The target is ribosome-binding factor A from Spirochaetota.

Target sequence: MSEHSQKRIESRVREAVGMLIVSGEIKNPLLNTLVSVTRVVVSKDNAYATVYLSAPIDDHDLECSITALTKAAGFIQKRVGDFLGTRNTPRLTFKADVAVRDGDEINALLDSLRQEREKAGNGE

Starting nanobody (VHH) sequence: EVKLVESGGGLVQPGGSLRLSCAASGRTSGIDNTGWYRQTPGKQRDLVAGINIIGNTGYGDSVKGRFTISRDNTKNTVYLQMNSLKPEDTAVYYCAAYVWNPSLGEIFPYWGQGTQVTVSS

Co-folded model of the target and the binder:
């Protein structure tokens, strides 16, 4: 499985799940619609996907939202399949994203990696 | 990149009101939700309020009924109206937005610099 194919599926799953949360199609009062799908990780065989969630809510409400999403996993998988236009949709697992990094920290890391590439290129 | 600029903090008497503003610039189309957090020295940041892309809102328990989050889409600005202020509301208030980064395929929080709110007792 190519890396490009995995990243495309991950992006499409993130978009589909995010839209379902916001649209109100997941009818469970424990689901707080302030949650965001921060990232998706798809297994190499595309059989499983882990959907990571974060939100400006307390830990209890986030866990309640994850419970609501988990109970609806079959429904969500079906709607994701409809969105992707595919019959082979990964089974979904939902988790809290405890490793969310600050966007400014990510920008600084990317700038540092770019500088290292330029030094390596110039050193040739 | 998204930049957030906060304003509206200051000194106020108990029972008073303040309105905080968070102006967003840059790649604002990638914003998934925006929120206000507050922090006192030695403590972690606590949620105050959040608003998502379709306008649904949420509040921390200690501010429900007193604070209101709202958004002006034409100015890319999110507001926090703080009424009935108490000394325990004294904190640095931070705006944060969860923003899609297409290069990394992830959503990350971006933070403003913070604005001080002081409620004298």
């Amino acid at each position: 499985m190519s890396e490009h194919s995995q990243k495309r599926i991950e992006s499409r799953v993130r978009e589909a799940v995010g839209m379902l949360i916001v649209s109100g199609e997941i009818k469970n009062p424990l689901l707080n619609t302030l949650v965001s799908v921060t990232r998706v990780v798809v297994s190499k065989d595309n059989a499983y996907a882990t959907v990571y969630l974060s939100a400006p809510i307390d830990d209890h409400d986030l866990e309640c939202s994850i419970t609501a999403l988990t109970k609806a996993a079959g429904f969500i998988q079906k709607r994701v399949g409809d969105f992707l236009g595919t019959r082979n949709t990964p089974r979904l697992t939902f988790k809290a994203d405890v490793a969310v990094r600050d966007g400014d920290e990510i920008n600084a890391l990317l700038d540092s990696l770019r500088q290292e590439r330029e030094k390596a290129g110039n050193g040739e | 990149e998204v930049k957030l600029v906060e304003s509206g903090g200051g000194l106020v008497q108990p029972g008073g009101s303040l309105r905080l503003s968070c102006a967003a610039s840059g790649r604002t189309s990638g914003i998934d939700n925006t929120g206000w957090y507050r922090q006192t020295p030695g403590k972690q940041r606590d949620l105050v309020a959040g608003i998502n892309i379709i306008g649904n809102t949420g509040y921390g328990d200690s501010v429900k009924g007193r604070f209101t989050i709202s958004r002006d889409n034409t100015k890319n600005t999110v507001y926090l109206q703080m009424n009935s202020l108490k000394p325990e509301d004294t904190a640095v208030y931070y705006c944060a937005a969860y923003v899609w980064n297409p290069s990394l395929g992830e959503i990350f929080p971006y933070w403003g610099q913070g604005t001080q709110v002081t409620v004298s007792s």

All structures and binding effects described here are computed predictions, not experimental measurements.

## Variant 1: G50W/I51F/P109Y

Binder G50 and I51, in CDR2, graze target L34. In CDR3, P109 rests against target V100 and D102 and forms a backbone hydrogen bond with G103. Predicted binding is much weaker, so the starting sequence remains the working design. The variant has no reliable pose; any of the three larger aromatic side chains might be hard to accommodate.

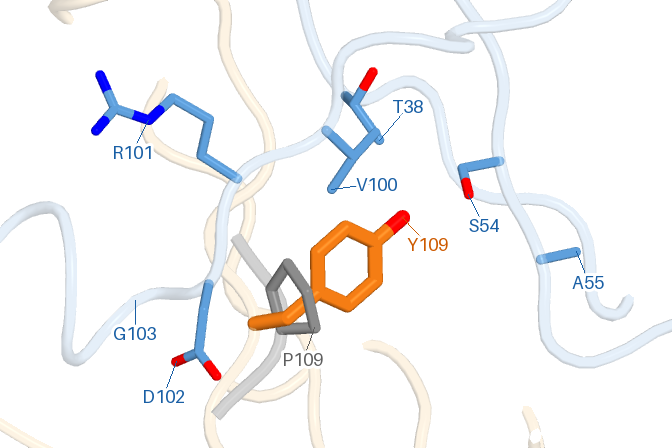
P109Y overlaid on the earlier pose near target V100, D102 and G103, with the old side chain gray, the new one orange and target residues blue. In every panel, a dashed line is a polar contact in that particular model; the text goes by what most predictions agree on, which may be fewer bonds.

## Variant 2: N33Q/N52P/Y98H

Binder N33 (CDR1) hydrogen-bonds to target S36 and the L34 backbone, N52 (CDR2) brushes target T33 and L34, and Y98 (CDR3) lies against target S54, A55 and P56. The combination is predicted to weaken binding greatly. No dependable complex emerges, and altered hydrogen-bond geometry, backbone strain and reduced packing are all possible causes.

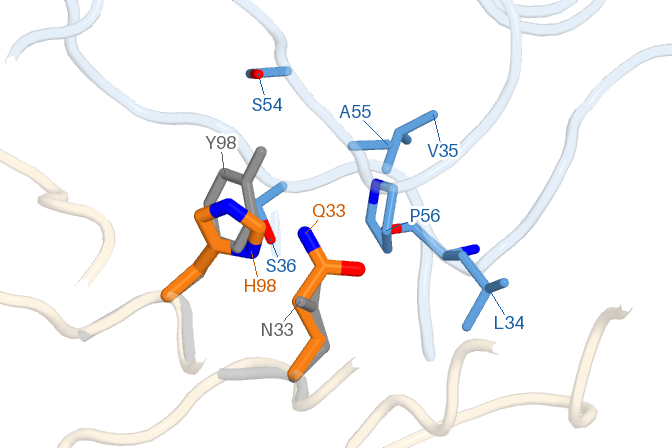
Y98H and N33Q overlaid on the earlier pose near target L34, S36, S54 and P56.

## Variant 3: I107L

Binder I107, in CDR3, contacts target T38 through packing and a backbone hydrogen bond. With leucine, predicted binding is weaker. The pose is uncertain, and the contacts do not explain why this conservative substitution is unfavorable.

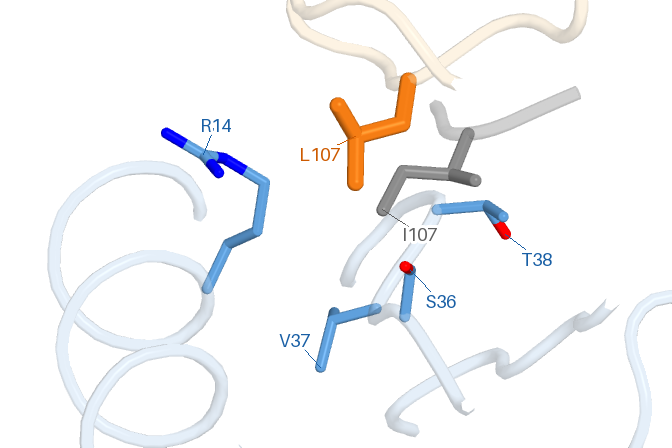
I107L beside target R14, V37 and T38.

## Variant 4: E106Q

Binder E106, also in CDR3, sits against target R39. Replacing its carboxylate with an amide is predicted to weaken binding. New contacts cannot be assigned, but a negative charge plausibly suits the neighboring arginine.

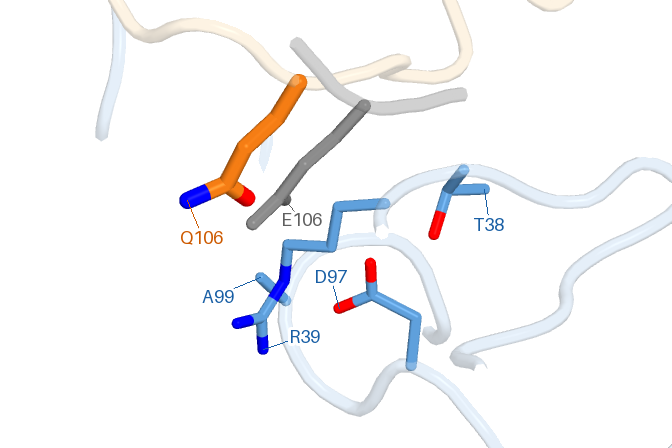
E106Q beside target T38 and R39.

## Variant 5: Y110V

At the end of CDR3, binder Y110 covers target G103. Valine gives weaker predicted binding. There is no trustworthy pose, although a short, branched side chain may cover a glycine surface less well than a flat ring.

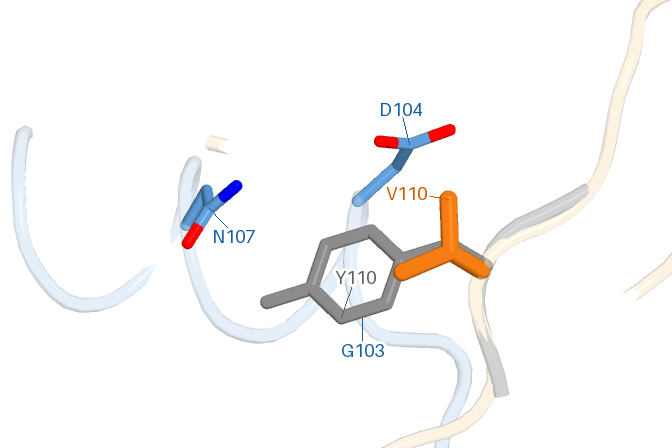
Y110V overlaid on the earlier pose near target G103, D104 and N107.

## Variant 6: T57F/G58P/Y98G

In the binder's CDR2, T57 has no consistent target contact and G58 skims target L34, while Y98 in CDR3 meets target S54, A55 and P56. Predicted binding is far weaker, with no well-defined complex. Loss of the aromatic ring is a plausible cause, but the CDR2 substitutions may also contribute.

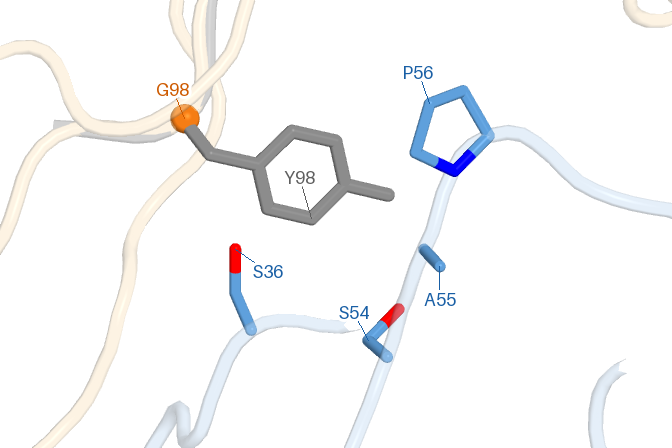
Y98G overlaid on the earlier pose near target S54, A55 and P56.

## Variant 7: P109R

Binder P109 touches target V100 and D102 and shares a backbone hydrogen bond with G103. Arginine is predicted to strengthen binding, and P109R enters the working design.

R109 keeps the G103 bond and adds a backbone hydrogen bond with target R101 and a salt bridge with D102. Elsewhere, binder E106 gains a salt bridge with target R101, while binder Y98 loses contact with target S54 and A55. Unlike proline, arginine has a backbone NH to donate, which may help CDR3 pair with this target loop.

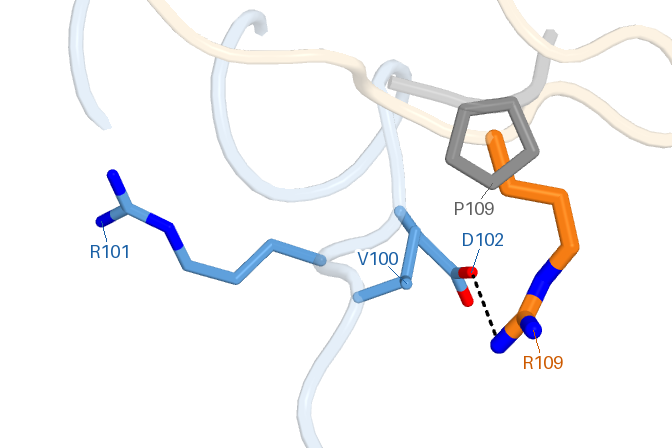
P109R beside target V100, R101 and D102.

## Variant 8: R109Y

Binder R109 pairs with the backbone of target R101 and G103 and forms a salt bridge with D102. Tyrosine makes predicted binding much weaker and leaves the pose unresolved. Since tyrosine also has a backbone NH, that group alone seems insufficient; the bulky ring may fit poorly here.

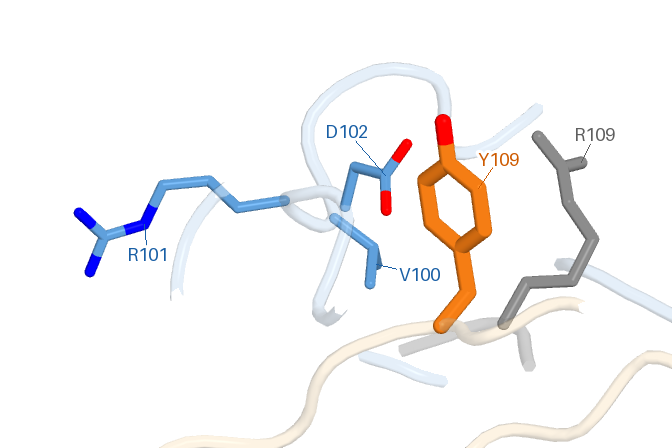
R109Y beside target V100, R101 and D102.

## Variant 9: I51G/Y98W/I107S

Binder I51 lightly contacts target L34, Y98 now rests on target P56, and I107 lies against target T38 with a backbone hydrogen bond. Predicted binding is stronger, and all three substitutions join R109 in the working design.

W98 hydrogen-bonds to target S54 and contacts A55 and P56, while G51 and S107 preserve their predecessors' contacts. The indole's broader surface and NH donor could explain the gain, although no variant isolates its contribution.

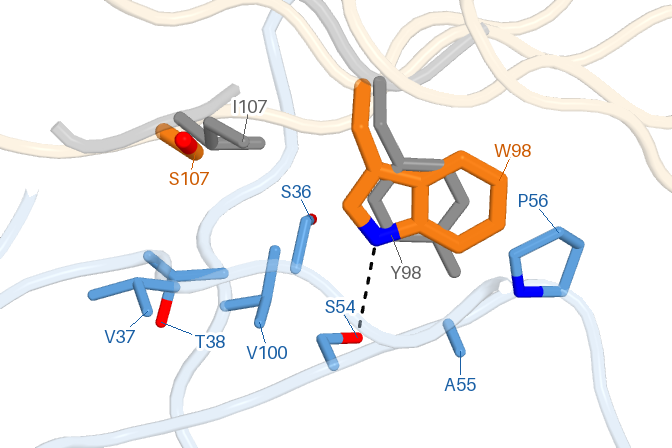
Y98W and I107S with target T38, S54, A55 and P56.

## Variant 10: S107V

Binder S107 sits against target T38, their backbones hydrogen-bonded. Predicted binding is essentially unchanged with valine, so the working design keeps serine. V107 makes the same contacts, and binder framework residue E1 gains a hydrogen bond to target N107. Backbone pairing may matter more here than side-chain polarity, though the earlier leucine result suggests limits on shape.

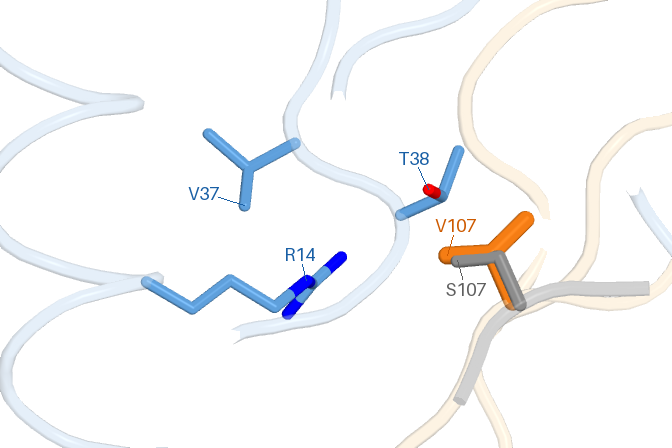
S107V beside target R14, V37 and T38.

## Variant 11: N56D

In the working design, CDR2 residue N56 hydrogen-bonds to target T33. Aspartate is predicted to weaken binding sharply. The variant cannot be placed reliably; since size hardly changes, the lost amide donor or the added charge is the likely cause.

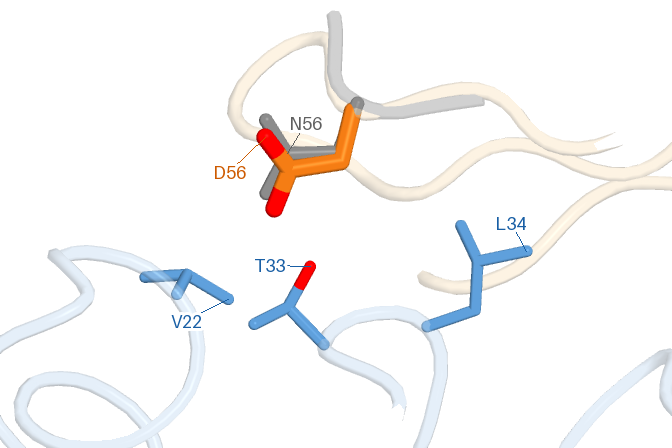
N56D overlaid on the earlier pose near target V22, T33 and L34.

## Variant 12: I54M/W100E/E106H

Binder I54 (CDR2) contacts target V22, W100 (CDR3) lies against target R14, and E106 touches target R39 while forming a salt bridge with R101. The variant has much weaker predicted binding and no convincing pose. It removes an aromatic ring and a carboxylate from positions beside target arginines, which may be costly, but the three effects cannot be separated.

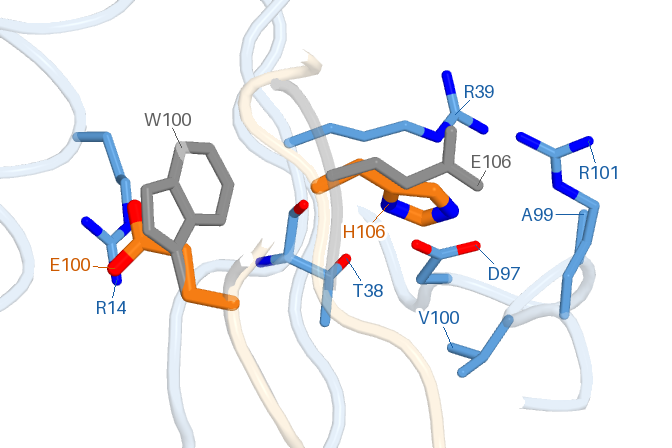
E106H and W100E overlaid on the earlier pose near target R14, R39 and R101.

## Variant 13: N33A/W100L/R109Y

Binder N33 hydrogen-bonds to target L34 and S36 and now touches P56, while W100 meets target R14. Binder R109 retains its backbone bonds to target R101 and G103, though no longer the D102 salt bridge. Together the substitutions are predicted to weaken binding greatly, and the new contacts are uncertain. R109Y was strongly unfavorable alone, so this result says little about the other two.

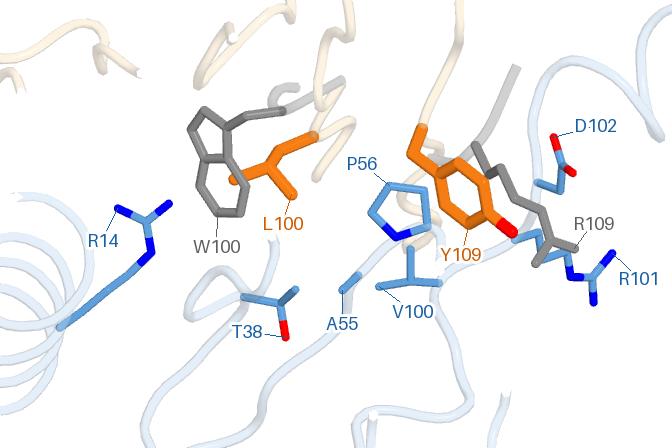
R109Y and W100L with target R14, V100, R101 and D102.

## Variant 14: G50Q

Binder G50 makes only glancing contact with target L34 and P56. With glutamine, predicted binding is far weaker. Q50 hydrogen-bonds to the L34 backbone and presses against P56, but binder N33 loses target P56, framework L47 loses target I57, and W98 loses its hydrogen bond to target S54. The added side chain appears to make its contacts by displacing its neighbors.

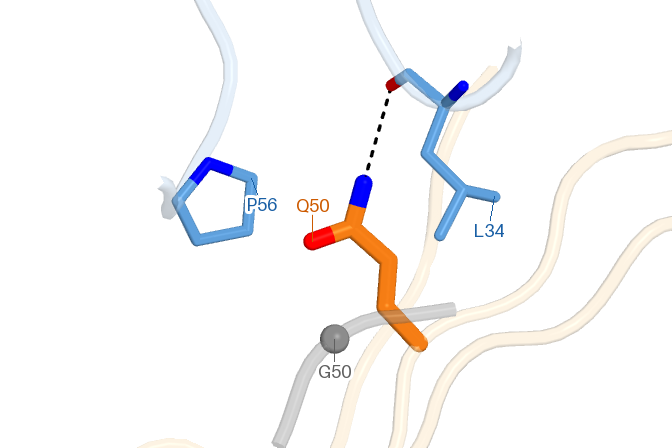
G50Q beside target L34 and P56.

## Variant 15: R109Q

Binder R109 engages target R101 and G103 through backbone hydrogen bonds. Glutamine is predicted to strengthen binding and is carried into the working design. Q109 keeps those bonds and also nestles against target V100. Positive charge therefore seems unnecessary, and a shorter, flexible side chain may fit better.

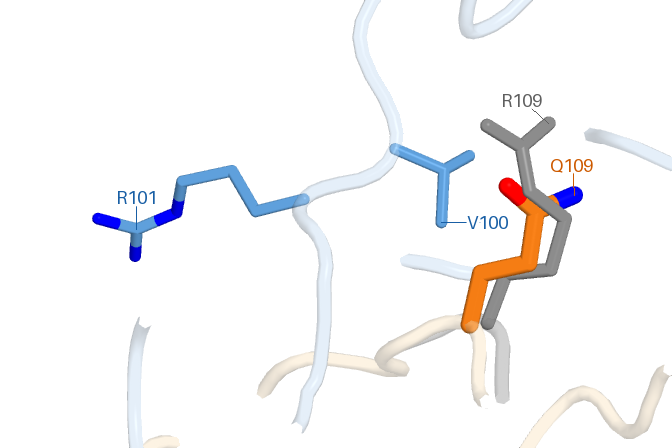
R109Q beside target V100 and R101.

## Final design and target preferences

The best design overall is variant 15, which carries I51G/Y98W/I107S/P109Q relative to the start. Its predicted binding is much stronger than that of the starting nanobody, and its interface is modelled with moderate confidence.

Final sequence: EVKLVESGGGLVQPGGSLRLSCAASGRTSGIDNTGWYRQTPGKQRDLVAGGNIIGNTGYGDSVKGRFTISRDNTKNTVYLQMNSLKPEDTAVYYCAAWVWNPSLGESFQYWGQGTQVTVSS

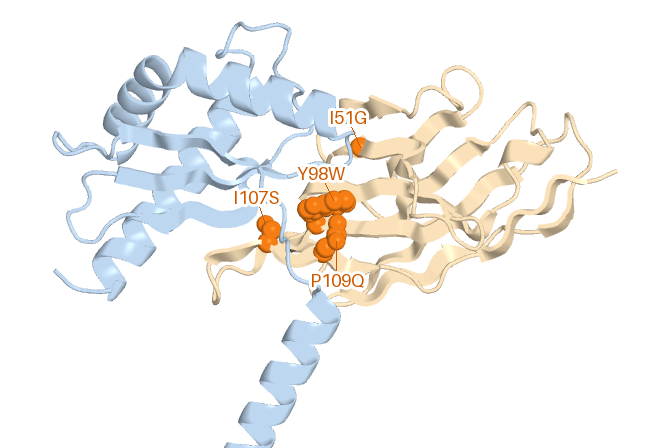
The final complex, with the target pale blue, the binder pale orange and side chains that differ from the start as orange spheres.

The predictions favor a CDR3 that pairs with the target backbone, through binder position 107 at target T38 and position 109 at target R101 and G103. Serine and valine serve equally at 107. At 109, glutamine is preferred to arginine, and arginine to proline. Nearby, single substitutions support an acidic binder residue at 106, beside target R39 and R101, and an aromatic one at 110, over target G103.

The modelled interface also places binder W98 at target S54 and P56, W100 at target R14, and F108 at target R101, G103 and I106. Binder L47 and I54 add hydrophobic packing, and N33 and N52 hydrogen-bond to target T33, L34 and S36 between them. None of these positions is tested alone. Better supported are a neutral amide at binder position 56, facing target T33, and glycine at 50, which appears to leave room for its neighbors.

The predictions disfavor added bulk at binder position 50, aspartate at 56, loss of charge at 106, leucine at 107, tyrosine at 109 and valine at 110.